Researcher: The target is a helix-turn-helix transcriptional regulator from Streptococcus suis.

Target sequence: MKYQNNIQKIRKQHKLTQQELADEVGITSRTLQRYESGESEIKLSKATILADYFDVPVSEIVNYNVPEDSVIITKDTYDLLVDGFNKYEAIKSSIRNLLDL

Starting nanobody, numbered sequentially: QVQLVESGGGLVQAGGSLRLSCAASGSITSFGPMGWYRQAPGKQREVVATSLRSGYTTYADSVKGRFTISRDNDKNTVDLQMNNLKPEDTADYYCRAIPGYYSPNRDPYWGQGTQVTVSS

Backbone model:
């Protein structure tokens, strides 16, 4: 079984070699290599350390429950989008009422 | 612009101690990883210690038990307490800090380095 994750993608985005990242987070480069290839399942504790290193949510590291048509956003961004959507729906409803009159 | 300024290097006898300090000058609100690196003549730069935002720390095997990294997130400082120094610890020591996730540029900042010389 191959365990999917985003470790290699994020590491390359930060222009790190496997050895450099392994040294930074206190694992062996062989262990990191196995995480990236999916040969070894990463423990949540190690995924959390990687997320802390890259300063991202752990969901960015593991990408376990994010469908291809989905994104992960901050709560602040989510709240802004929800507020904007609610205002848009209220305006749309008001216009619709005027036109039915 | 952010600058990392190291201090505390110098000449010390084997078995002695030094404390390196690194402070970010300028305005940046947060860093993710902060750490210390060293480069001896003719060798590649190596990680000595890393402190993550959460307080998680890692150390090179050669310095475990002798060196202690600490950071102050409010002041954006990272210090390295070096005890029981050995001649093989002689190197240029560099501070590094990586901006947080929401920074527009996440490229690492490096200090200019501070020389540590440990004599027998």
């Amino acid at each position: 079984m191959k365990y999917q994750n985003n470790i290699q993608k994020i590491r390359k985005q930060h222009k790190l070699t496997q050895q450099e990242l392994a040294d930074e987070v206190g694992i062996t480069s062989r262990t990191l290599q196995r995480y990236e290839s999916g040969e070894s399942e990463i423990k949540l504790s190690k995924a959390t350390i990687l997320a802390d290193y890259f300063d991202v949510p752990v969901s960015e590291i593991v990408n376990y429950n994010v469908p291809e048509d989905s994104v992960i956003i901050t709560k602040d961004t989510y709240d802004l989008l929800v507020d904007g959507f609610n205002k848009y729906e209220a305006i749309k409803s008001s216009i619709r009422n005027l036109l039915d009159l | 612009q952010v600058q990392l300024v190291e201090s505390g290097g110098g000449l010390v006898q084997a078995g002695g101690s030094l404390r390196l300090s690194c402070a970010a000058s300028g305005s940046i609100t947060s860093f993710g990883p902060m750490g210390w690196y060293r480069q001896a003549p003719g060798k590649q730069r190596e990680v000595v210690a890393t402190s993550l935002r959460s307080g998680y720390t890692t150390y090179a095997d050669s310095v475990k038990g002798r060196f202690t990294i600490s950071r102050d997130n409010d002041k954006n400082t990272v210090d390295l307490q070096m005890n029981n120094l050995k001649p093989e610890d002689t190197a240029d020591y560099y501070c590094r800090a990586i901006p947080g996730y929401y920074s527009p540029n996440r490229d690492p900042y490096w200090g200019q380095g501070t020389q540590v010389t440990v004599s027998s």

Modeller: The structures and binding effects here are model predictions, so experiments might show something different.

Researcher: In the binder's CDR2, Arg53 forms a salt bridge with target Asp55. Does arginine 53 to glycine improve recognition?

Modeller: No, predicted recognition worsens, and the variant has no reliable pose. Glycine probably costs both charge attraction and loop rigidity.

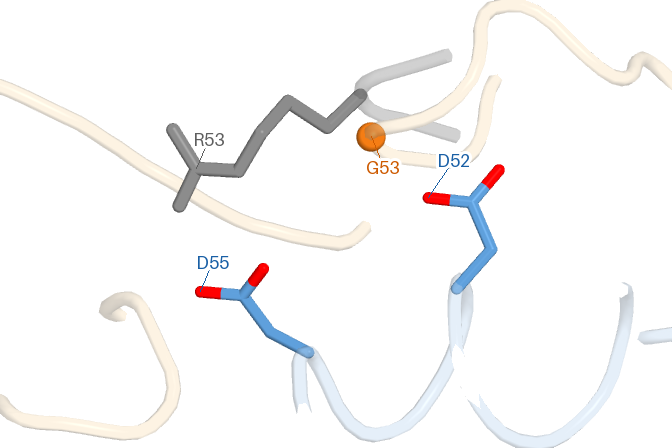
Arginine 53 to glycine, laid onto the parent's pose near target Asp52 and Asp55, with the old side chain gray, the new orange and target residues blue. Only one of the repeated predictions is pictured each time, with dashes for its possible hydrogen bonds; the discussion ignores those that don't recur across predictions.

Researcher: CDR2's Thr58 hydrogen-bonds to the target's Glu24 backbone and rests against Val25 and Gly26. Is the threonine 58 to asparagine variant a worse binder?

Modeller: No, it is predicted to be better and becomes the parent sequence. Asn58 bonds to the Asp23 backbone and still touches Val25, while binder Thr50 shifts its bond to Glu24's backbone. The longer polar side chain may reach this helix end more comfortably.

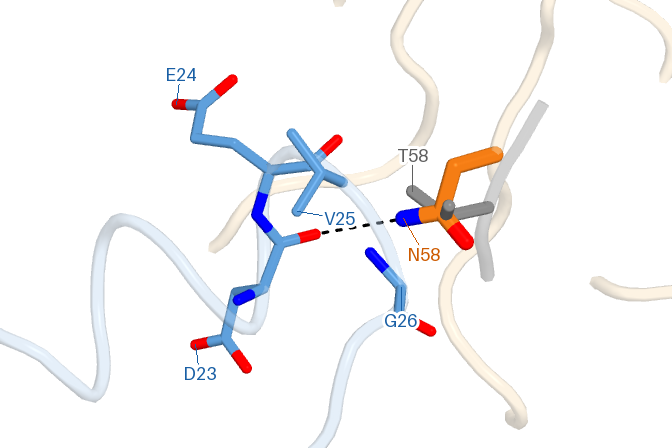
Threonine 58 to asparagine, beside target Asp23 through Gly26.

Researcher: Arg106, in CDR3, hydrogen-bonds to the target's Phe54 backbone. Is arginine 106 to phenylalanine beneficial?

Modeller: No, it is computed to be inconsequential, so Arg106 stays. The ring lies against target His14, perhaps offsetting the lost bond.

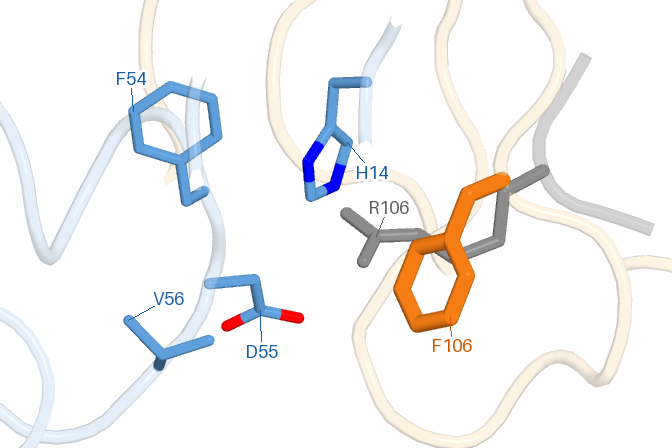
Arginine 106 to phenylalanine, near target His14, Phe54 and Asp55.

Researcher: CDR2's Ser54 bonds to target Asp52 through backbone and side chain. CDR3's Tyr101 makes a backbone bond to target Asp55 and contacts it and Val56. Would serine 54 to lysine with tyrosine 101 to lysine be an upgrade?

Modeller: Yes, a predicted upgrade, and both carry forward. The lysines keep the backbone bonds and lie against their respective aspartates. Positive charge plausibly suits this acidic patch, though neither mutation can be credited alone.

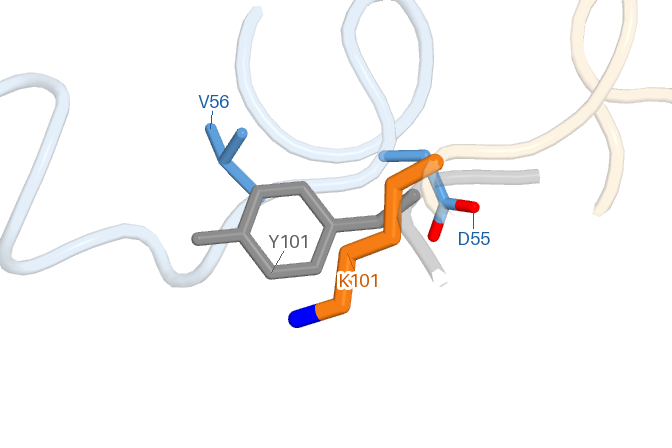
Tyrosine 101 to lysine, beside target Asp55 and Val56.

Researcher: Binder Asn58 bonds to the target's Asp23 backbone and touches Val25. Is binding better with asparagine 58 to histidine?

Modeller: No, it is modelled as about the same, and Asn58 remains. Histidine keeps those contacts and adds Gly26, suggesting that either polar group can serve this backbone.

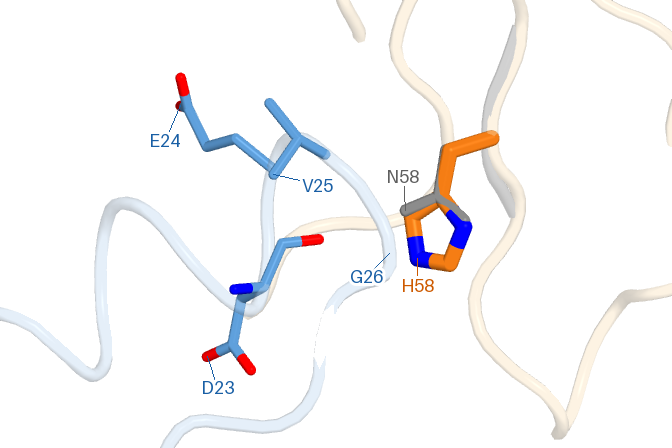
Asparagine 58 to histidine, beside target Asp23 through Gly26.

Researcher: CDR2's Leu52 sits against target Ile49, Asp52 and Tyr53, while CDR3's Ile98 grazes Tyr53. Does leucine 52 to phenylalanine with isoleucine 98 to arginine improve recognition?

Modeller: No, predicted recognition worsens. Phe52 additionally reaches target Val25, and Arg98 touches Leu16. However, binder Tyr56 loses its packing on Val25, and Arg106 its bond to Phe54. The larger ring may crowd its neighbours, but either mutation could be responsible.

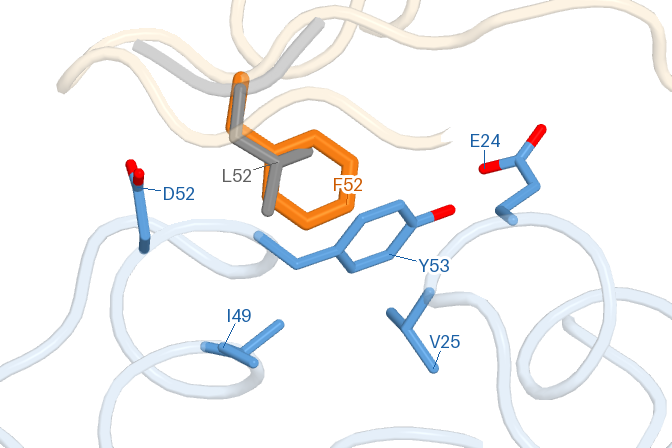
Leucine 52 to phenylalanine, among target Val25, Ile49, Asp52 and Tyr53.

Researcher: Alongside Leu52, CDR2's Tyr56 bonds to the target's Val25 backbone and packs against Val25 and Ile49. Is leucine 52 to lysine with tyrosine 56 to methionine worse than the parent sequence?

Modeller: Yes, far worse in prediction, with no dependable pose. Lysine would put charge on a largely nonpolar patch, and methionine lacks tyrosine's ring and hydroxyl. Either could undermine the fit.

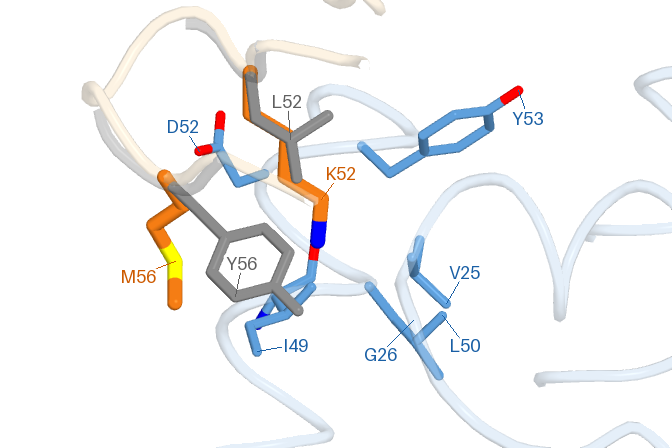
Leucine 52 to lysine and tyrosine 56 to methionine, laid onto the parent's pose near target Val25, Ile49 and Tyr53.

Researcher: Pro33, in CDR1, rests on target Tyr53. Can proline 33 to leucine be regarded as beneficial?

Modeller: No, it is predicted to be severely detrimental, and its placement becomes uncertain. Proline's compact ring probably fits the tyrosine while holding the loop in shape.

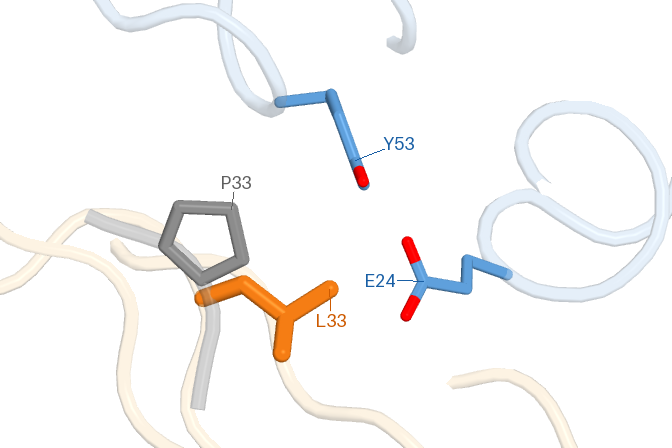
Proline 33 to leucine, near target Glu24 and Tyr53.

Researcher: Binder Arg53 now only brushes target Asp52, while Arg106 bonds to target His14 and the Phe54 backbone. Suppose we swap arginine 53 to aspartate and arginine 106 to lysine. Is that an upgrade?

Modeller: No, a large predicted downgrade. Asp53 brings negative charge close to target Asp52, and Lys106 merely skims His14 and Asp55. Repulsion and lost hydrogen bonds could both contribute.

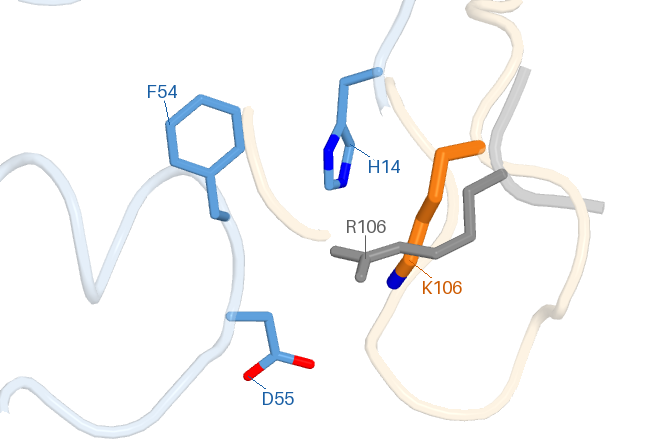
Arginine 106 to lysine, near target His14, Phe54 and Asp55.

Researcher: Binder Tyr56 covers target Val25 and Ile49, and Ile98 lightly touches Tyr53. Is binding better with tyrosine 56 to serine and isoleucine 98 to aspartate?

Modeller: No, it is computed to be much worse, without a trustworthy pose. Serine is probably too short to cover that patch, and aspartate may be repelled by target Glu24.

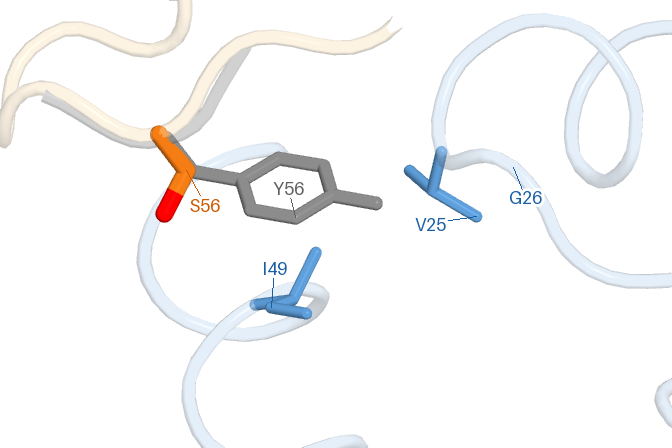
Tyrosine 56 to serine, laid onto the parent's pose near target Val25, Gly26 and Ile49.

Researcher: CDR2's Gly55 grazes target Asp52, and CDR3's Arg96 forms a salt bridge with target Glu24. Does glycine 55 to leucine with arginine 96 to lysine improve recognition?

Modeller: No, predicted recognition worsens sharply. Lys96 keeps the bridge, but Leu55 finds no lasting contact. Binder Tyr56 loses its Val25 packing and Lys101 its backbone bond to Asp55. The loop may need glycine's flexibility, though that mutation is not isolated.

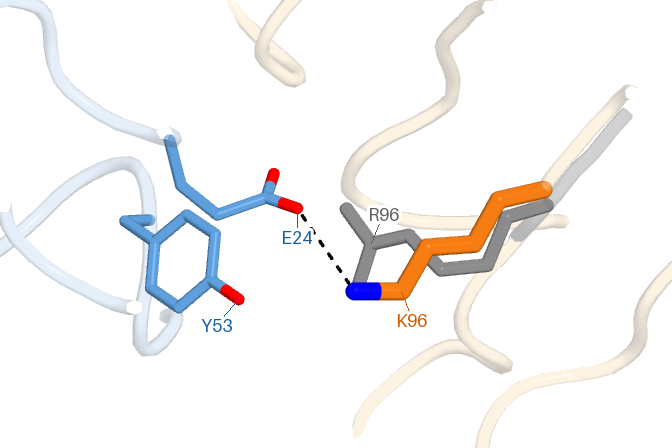
Arginine 96 to lysine, near target Glu24 and Tyr53.

Researcher: Binder Ile98 still just reaches target Tyr53, and Arg106 bonds to His14 and Phe54. Is isoleucine 98 to arginine with arginine 106 to phenylalanine worse than the parent sequence?

Modeller: No, it is predicted to be better, and both are kept. Arg98 forms a salt bridge with target Glu24 and hydrogen-bonds to Tyr53, while Phe106 packs against His14 and Tyr53. Phe106 alone makes little difference in an earlier parent, which points toward Arg98 or the pairing. Arg98 makes neither bond in the variant with Phe52, so context seems to matter.

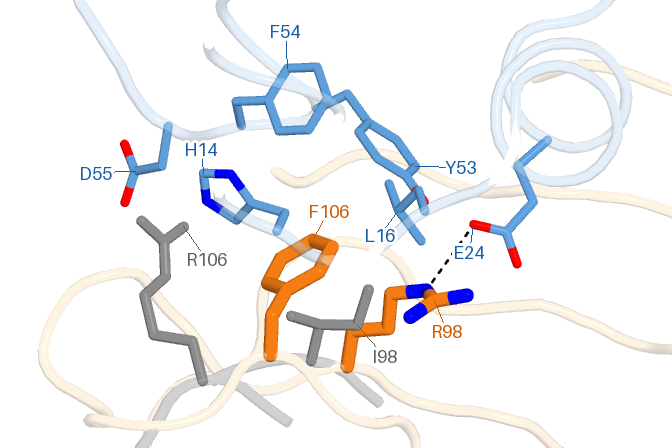
Isoleucine 98 to arginine and arginine 106 to phenylalanine, near target His14, Glu24 and Tyr53.

Researcher: Binder Leu52 contacts target Asp52 and Tyr53, and Lys54 lies along Asp52 with a backbone bond. Is leucine 52 to arginine with lysine 54 to serine beneficial?

Modeller: No, it is modelled as highly detrimental, with no convincing pose. The starting design accommodates Ser54, so suspicion falls on Arg52, another long, charged replacement for leucine.

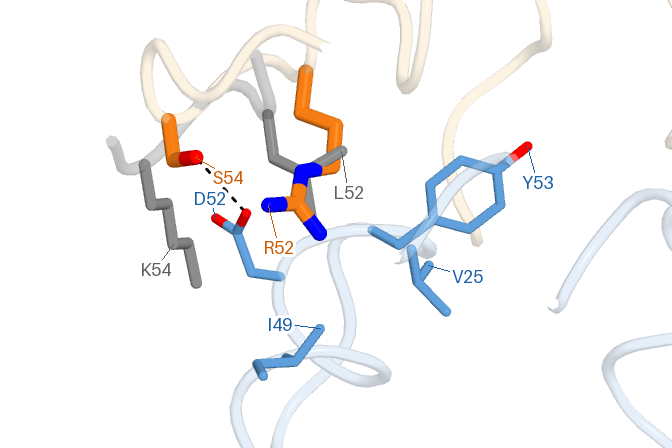
Leucine 52 to arginine and lysine 54 to serine, near target Ile49, Asp52 and Tyr53.

Researcher: CDR2's Thr50 touches target Glu24 and bonds to its backbone. Would threonine 50 to isoleucine be an upgrade?

Modeller: No, more of a wash in prediction, so Thr50 stays. Isoleucine keeps the packing without the bond, and binder Arg53 gains a backbone bond to target Asp52. Threonine's hydroxyl appears dispensable.

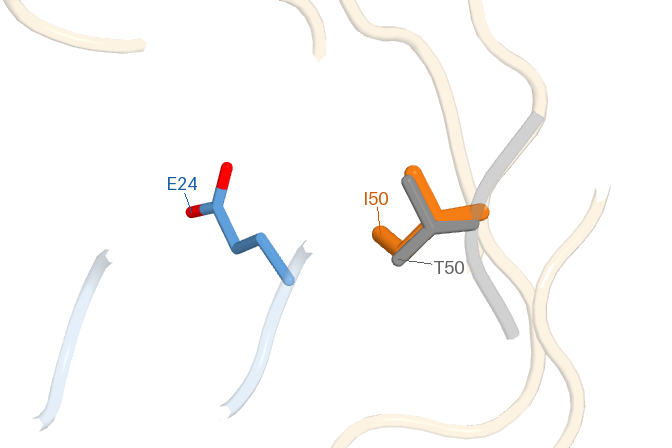
Threonine 50 to isoleucine, beside target Glu24.

Researcher: Binder Arg96 still has its salt bridge with target Glu24. Is binding better with arginine 96 to threonine?

Modeller: Yes, predicted binding is better, and this becomes the parent sequence. Thr96 has no persistent target contact, so contacts do not explain the gain. With Arg98 already serving Glu24, removing a neighbouring arginine may relieve crowding or repulsion.

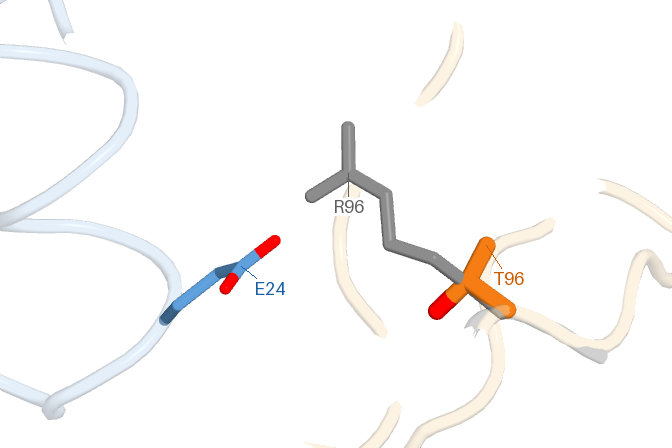
Arginine 96 to threonine, near target Glu24.

Researcher: Binder Tyr56 bonds to target Val25 and covers it and Ile49, while Phe106 contacts His14, Leu16 and Tyr53. Does tyrosine 56 to glutamine with phenylalanine 106 to leucine improve recognition?

Modeller: No, predicted recognition is far worse. Gln56 retains only Ile49, and Leu106 only His14. Binder Lys101 gains a salt bridge with target Glu60, but this apparently cannot replace the surface the rings cover.

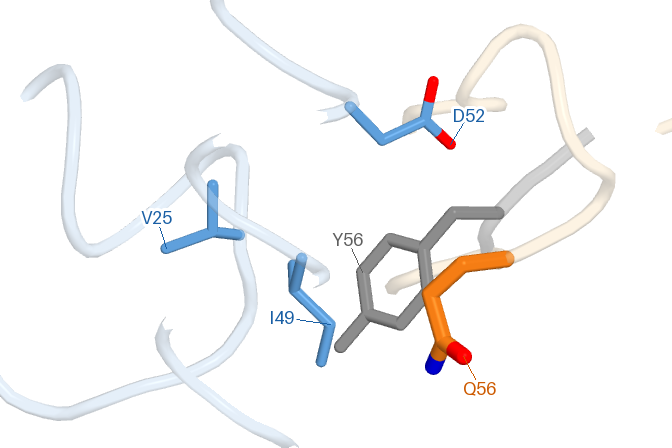
Tyrosine 56 to glutamine, near target Val25, Ile49 and Asp52.

Researcher: Binder Leu52 touches target Asp52 and Tyr53, and Asn58 bonds to the Asp23 backbone beside Val25 and Gly26. Is leucine 52 to phenylalanine with asparagine 58 to leucine worse than the parent sequence?

Modeller: Yes, it is predicted to be worse. Phe52 adds target Val25 and Ile49, but Leu58 cannot make the Asp23 bond. Binder Val47 and Thr50 also lose Asp23 and Glu24, despite new backbone bonds from Gly55 and Tyr56 to Asp52. Either mutation might shift the binder away from that helix end.

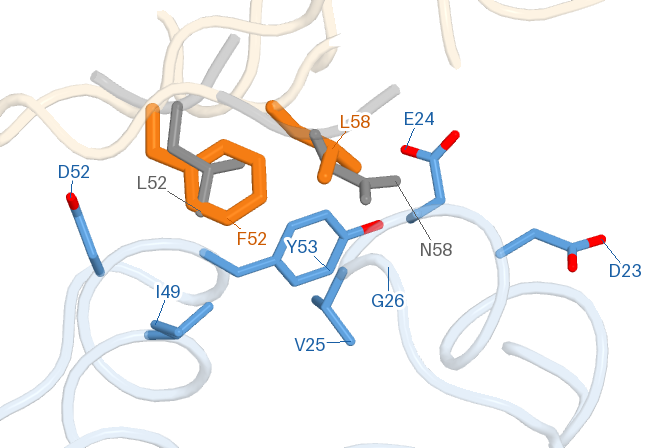
Leucine 52 to phenylalanine and asparagine 58 to leucine, near target Asp23 through Gly26, Ile49 and Tyr53.

Researcher: Which design comes out best, and what does this target want?

Modeller: The best carries Lys54, Asn58, Thr96, Arg98, Lys101 and Phe106. It has a confident modelled interface and is predicted to bind far better than the start.

Final sequence: QVQLVESGGGLVQAGGSLRLSCAASGSITSFGPMGWYRQAPGKQREVVATSLRKGYTNYADSVKGRFTISRDNDKNTVDLQMNNLKPEDTADYYCTARPGKYSPNFDPYWGQGTQVTVSS

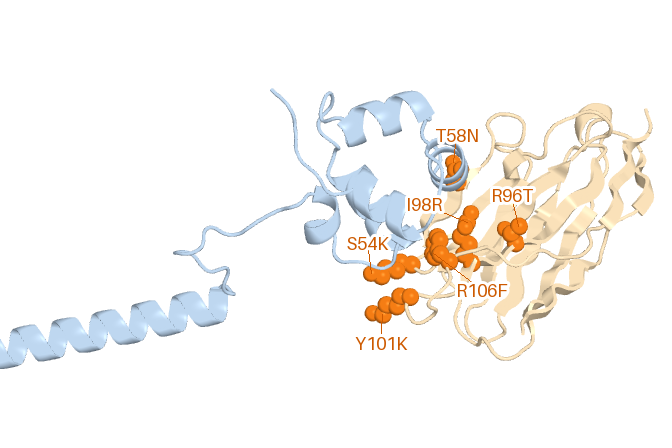
The final complex, with the target pale blue, the binder pale orange and side chains that differ from the start as orange spheres.

Modeller: The predictions favor a nonpolar and aromatic centre, with binder Pro33, Leu52 and Phe106 around target Tyr53, and binder Tyr56 over Val25 and Ile49. They favor positive side chains at binder positions 53, 54 and 101, facing target Asp52 and Asp55.

Target Glu24 is held by framework Tyr37, Thr50 and Arg98, and with Arg98 present, threonine is preferred to arginine at 96. Binder position 58 suits asparagine or histidine, which bond to the target's Asp23 backbone, while 50 tolerates isoleucine.

The predictions disfavor glycine at 53 and leucine at 33. On the less certain evidence of paired mutations, they also argue against charge or extra bulk at 52, losing the ring at 56, enlarging Gly55, and placing acidic residues near the target's own.